# Substitutions in a minibinder against a DUF1289 protein

The starting design is an 81-residue helical minibinder, and its target is a DUF1289 domain-containing protein from Hyphomicrobiales.

Target: MTVSPIWADAPSPCVDVCKYKRAGRCVGCMMTKMEKDSFPRSGSAEAKKGFFDGLMERLRSEHKNPAFWAIAYRRKCEREGVPCPLDEEEGAA

Starting design: SKLMKAILQGMVSIVRDIYPDEFEKKFKKYRKGYSKFEAKARAIKDIAEENPDYSPIFRELAQEMLDIIKKNGLTAAELDN

The binder's first helix lays I7, M11, I14 and I18 across target K19, V27, A67, F68 and I71. Its fourth helix sets I57, F58 and L61 around target F68, while E60 and E64 pair with target R75. All structures and binding outcomes here are computed predictions, not measurements. Each design is compared with the parent sequence, the best one so far.

## G to K at position 33, F to I at position 58

Binder G33 makes no steady target contact, while F58 rests against target V17 and F68. The prediction is that binding stays about the same, so the parent stands. I58 keeps only the F68 contact, suggesting that a smaller hydrophobic side chain can suffice.

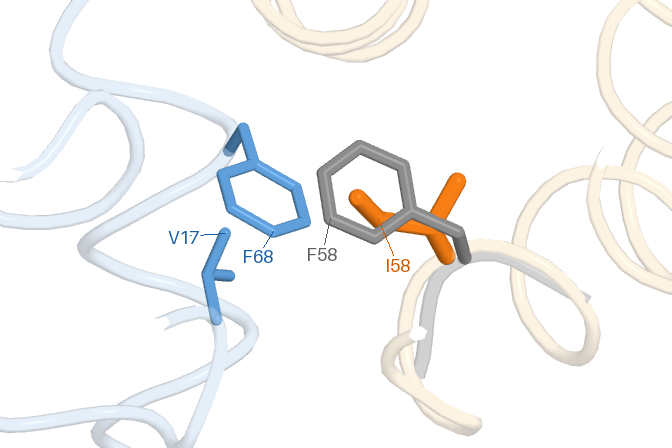
F to I at position 58 beside target V17 and F68, with the old side chain gray, the new orange and target residues blue. Each close-up shows one of several predicted models, with close polar atoms joined by dashes; only those that persist from model to model count as bonds in the text.

## I to Y at position 57, E to W at position 64

Binder I57 touches target F68, A72 and R75, and E64 forms a salt bridge with R75. This design is likely on par with the parent, which is retained. Y57 adds target V15, K76 and a hydrogen bond to R79, but W64 only grazes R75. Gain and loss may cancel.

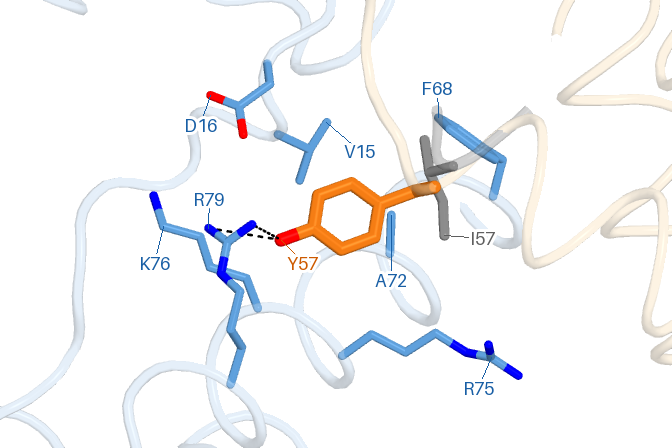
I to Y at position 57, among target V15, F68, R75, K76 and R79.

## L to P at position 61, E to W at position 64

Binder L61 covers target F68 and I71, a turn from E64 and its salt bridge. Following these substitutions, the binder is predicted to bind more weakly. The I71 contact and the bridge disappear, and nearby contacts shift. Proline, lacking a backbone amide hydrogen, may also distort the helix.

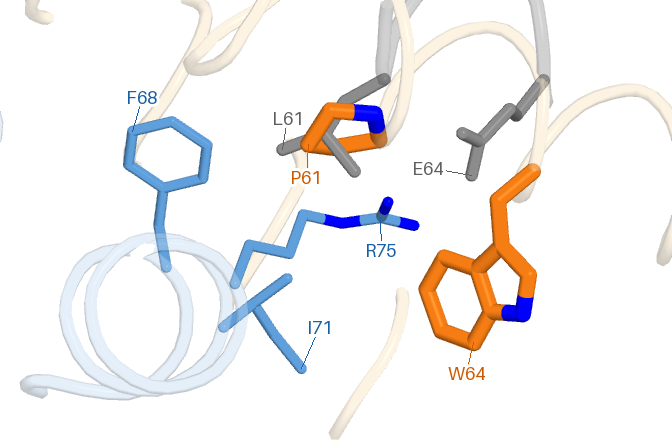
L to P at position 61 and E to W at 64, near target F68, I71 and R75.

## I to A at position 14, I to L at position 57

Binder I14 spans target V27 and F68, and I57 also meets F68. The computed change in binding is a large decrease, with no reliable placement on the target. Alanine probably leaves a hydrophobic gap, though leucine's different branching could contribute.

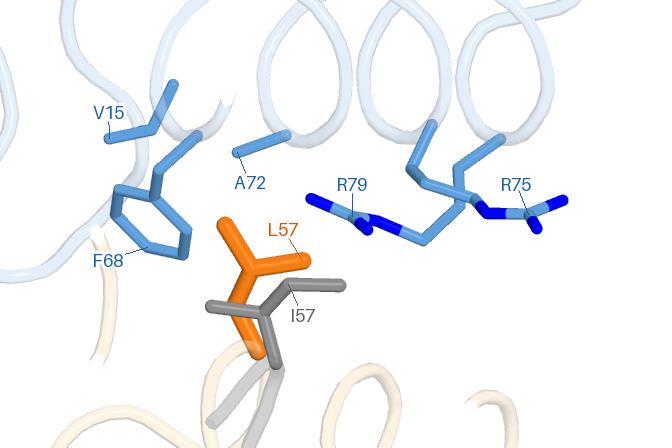
I to L at position 57, near target F68, A72 and R75.

## D to W at position 17, F to T at position 58

Binder D17 touches target V27 and pairs with K64, while binder F58 meets target V17 and F68. The modelled interaction loses much of its strength, and its geometry becomes uncertain. Losing a charge pair and a hydrophobic ring together is a plausible cause.

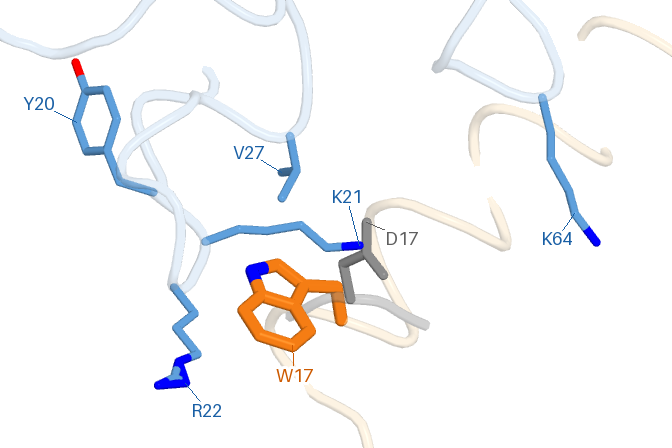
D to W at position 17, near target R22, V27 and K64.

## S to V at position 55, E to Y at position 64

Binder S55, in a loop, touches target V17, and E64 pairs with target R75. With these substitutions in place, predicted binding is weaker, and the new contacts are uncertain. Valine's branching may suit the loop poorly, and tyrosine cannot replace the negative charge.

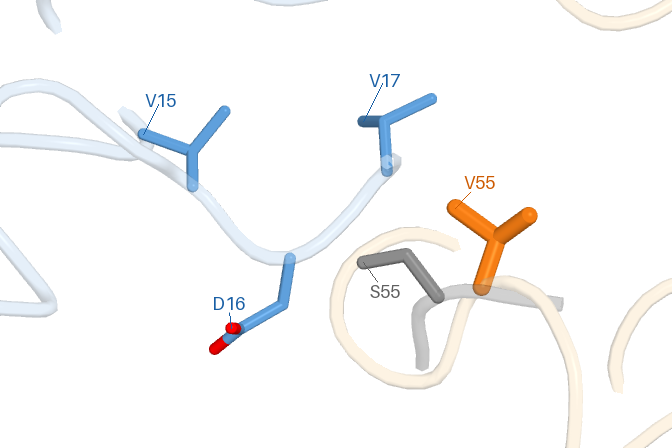
S to V at position 55, beside target V15, D16 and V17.

## A to Q at position 6, E to D at position 60

Binder A6 hydrogen-bonds through its backbone to target N65, and E60 pairs with target R75. The expectation is that binding is essentially unchanged, so the starting design remains the parent. Q6 keeps the backbone bond. The shorter D60 loses its salt bridge, which appears dispensable while E64 remains.

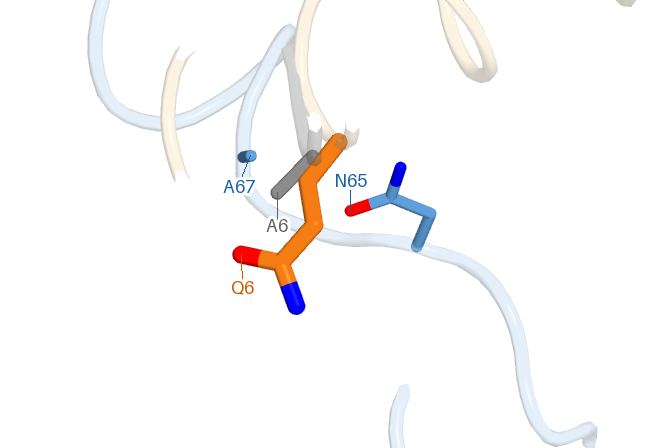
A to Q at position 6, beside target N65 and A67.

## A to Y at position 6, I to L at position 14

Binder A6 lies by target N65, and I14 against target V27 and F68. This is likely a poorer binder than the parent, with no dependable bound arrangement. Tyrosine may crowd its neighbours, or position 14 may need isoleucine's particular shape.

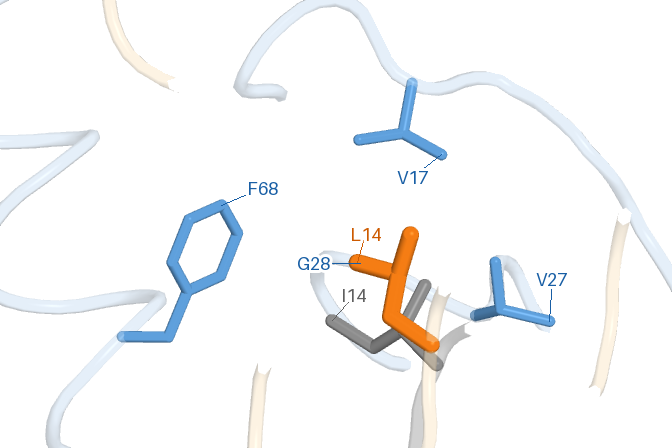
I to L at position 14, near target V27, G28 and F68.

## I to K at position 57, F to P at position 58

Binder I57 and F58 both contact target F68. After these substitutions, the binder is expected to bind far more weakly and cannot be placed reliably. A positive charge near target R75 and a proline within the helix could each be responsible.

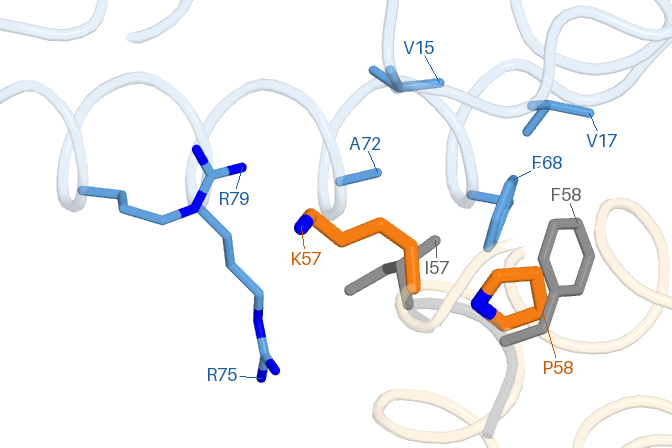
I to K at position 57 and F to P at 58, near target F68, R75 and R79.

## V to M at position 15, I to Y at position 57

The binder's own V15 has no steady target contact, while I57 meets target F68, A72 and R75. Computed binding increases, and this design becomes the parent. Y57 adds target V15 and a hydrogen bond to R79, this time with binder E64 intact. Tyrosine's reach probably helps, though binder M15, still without steady contacts, could act indirectly.

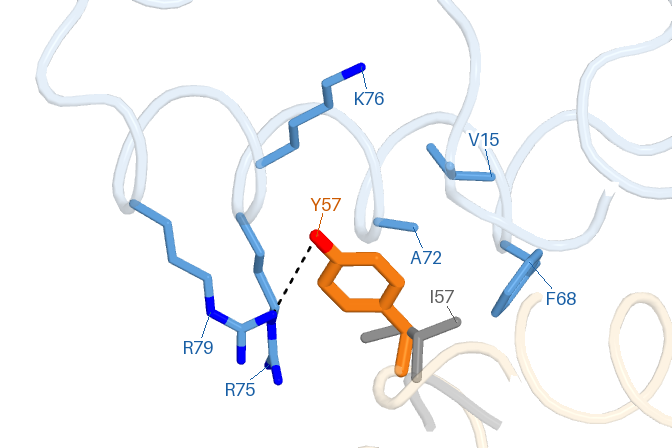
I to Y at position 57, among target V15, F68, R75 and R79.

## S to P at position 55, Y to I at position 57

Binder S55 now hydrogen-bonds to the backbone of target V15 and touches V17, while Y57 reaches target R79. The modelled interaction keeps roughly the parent's strength, and neither substitution is retained. P55 lies against target D16 and V17, while I57 gives up target V15 and R79. A helpful proline may offset the lost tyrosine.

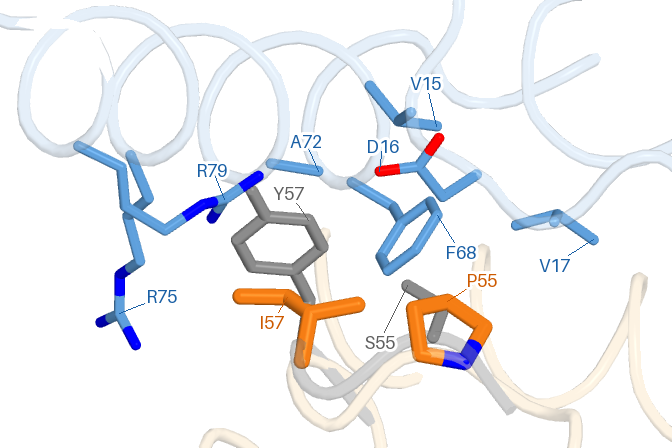
S to P at position 55 and Y to I at 57, near target D16, V17 and R79.

## L to D at position 61, E to V at position 64

Binder L61 sits on target F68 and I71, and E64 pairs with target R75. With these substitutions, predicted binding is far weaker, and no clear binding mode emerges. Burying aspartate against hydrophobic residues is probably costly, and valine cannot form the salt bridge.

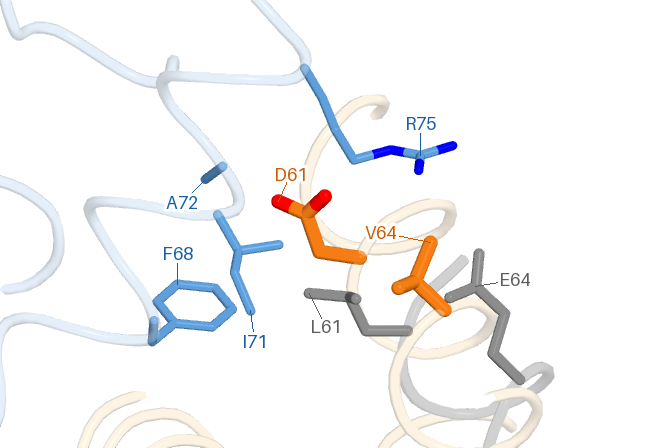
L to D at position 61 and E to V at 64, near target F68, I71 and R75.

## Q to D at position 9, S to P at position 55

Binder Q9 brushes target N65, and S55 contacts target V15 and V17. The prediction is that binding strengthens, and both substitutions carry forward. D9 and P55 make only light contact, but binder Y54 gains packing and a hydrogen bond to the backbone of target V17, and P56 meets target D16. Binder Y57 leaves target F68, and F58 leaves target V17. Proline may favorably reshape the loop, although its effect is not isolated.

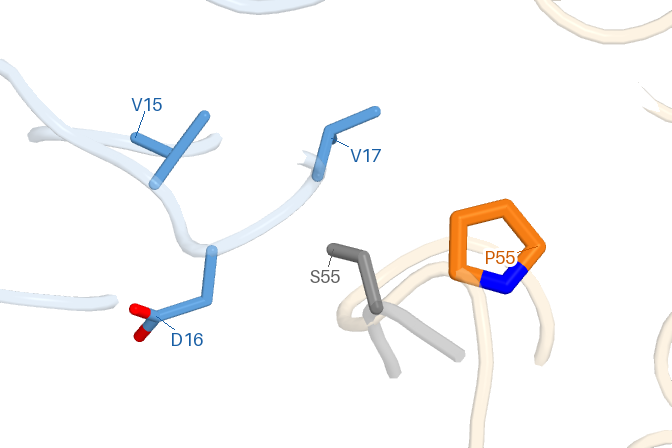
S to P at position 55, beside target V15, D16 and V17.

## Y to M at position 54, D to Y at position 80

Binder Y54 holds target V17, while D80, in the fifth helix, has no steady target contact. This is likely a better binder than the parent, and replaces it. Neither new residue steadily touches the target, so direct contacts do not explain the gain. The loop may resettle: binder P55 packs against target D16 and V17 as P56 leaves D16, and Y57 trades packing against target R79 for F68.

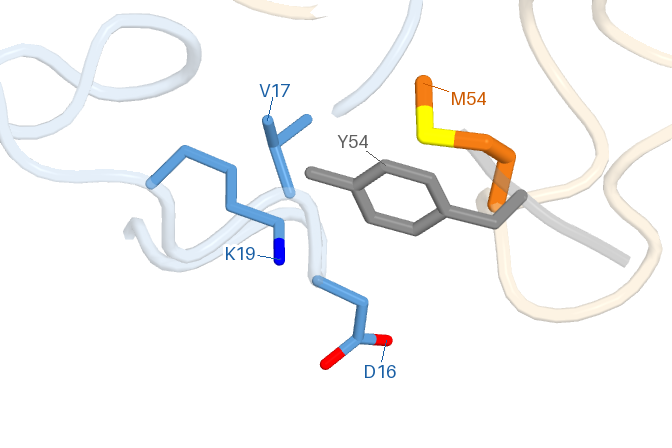
Y to M at position 54, near target D16, V17 and K19.

## I to Y at position 14, I to W at position 18

Binder I14 and I18 share target V27 and touch F68 and K19, respectively. Following these substitutions, the binder is predicted to bind far more weakly, with no trustworthy placement. The aromatic rings are probably too bulky here.

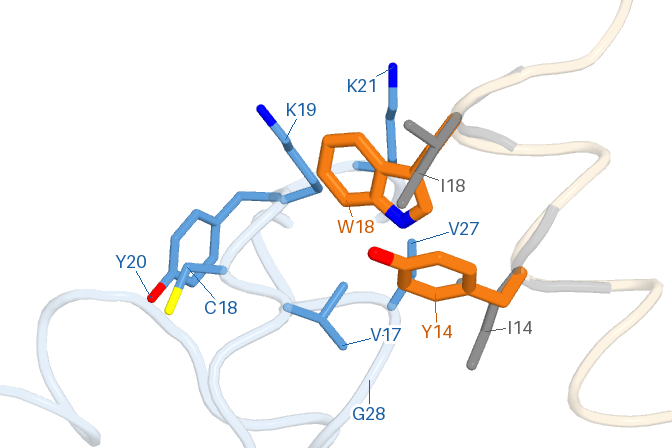
I to Y at position 14 and I to W at 18, laid onto the parent's pose near target V17, K19 and V27.

## I to S at position 7, P to D at position 55

Binder I7 contacts target A67 and I71, and P55 contacts target D16 and V17. Computed binding drops sharply, leaving the contacts unresolved and the parent in place. Serine may sacrifice hydrophobic packing, while aspartate may repel target D16.

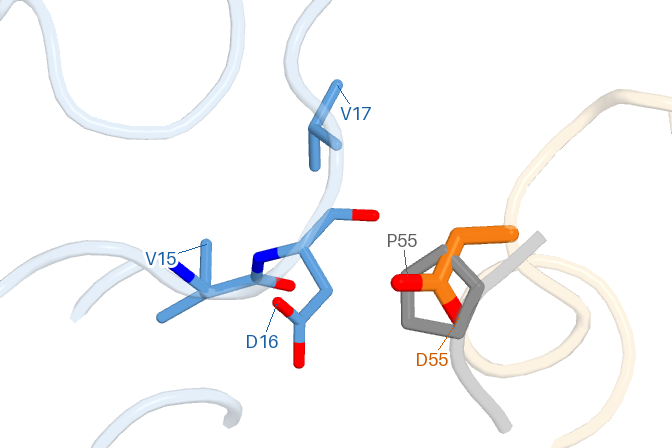
P to D at position 55, beside target V15, D16 and V17.

## The resulting design and what the target favors

Best design: SKLMKAILDGMVSIMRDIYPDEFEKKFKKYRKGYSKFEAKARAIKDIAEENPDMPPYFRELAQEMLDIIKKNGLTAAELYN

It carries Q to D at position 9, V to M at 15, Y to M at 54, S to P at 55, I to Y at 57 and D to Y at 80. Its predicted binding is far stronger than that of the starting design.

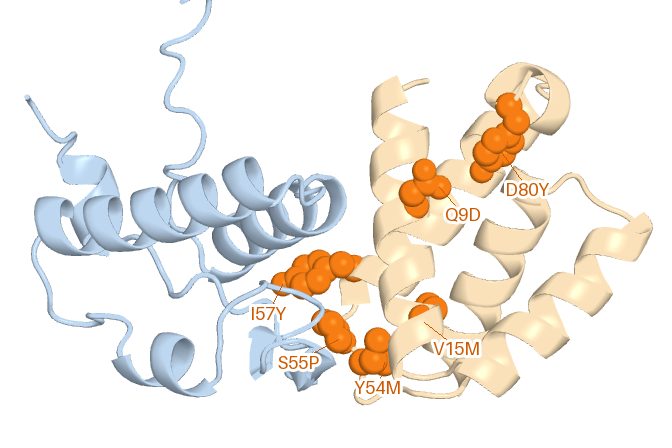
The final complex, with the target pale blue, the binder pale orange and changed side chains as orange spheres.

The predictions favor a closely fitted hydrophobic face, with binder I7, M11, I14, I18, F58 and L61 covering the patch around target V27, F68 and I71. Position 58 also tolerates isoleucine. At the rim, they favor proline at 55 against target D16 and V17, and tyrosine at 57 reaching target V15 and K76. Acidic side chains complement the target's arginines: in the final model, binder D17 pairs with R22, E60 with R75 and R79, and E64 with R75.

The predictions disfavor designs that reshape I14 or enlarge I18, put polar residues at 7, 58 or 61, introduce proline at 58 or 61, or place like charges together. Because every design pairs its substitutions, these lessons about single positions remain inferences.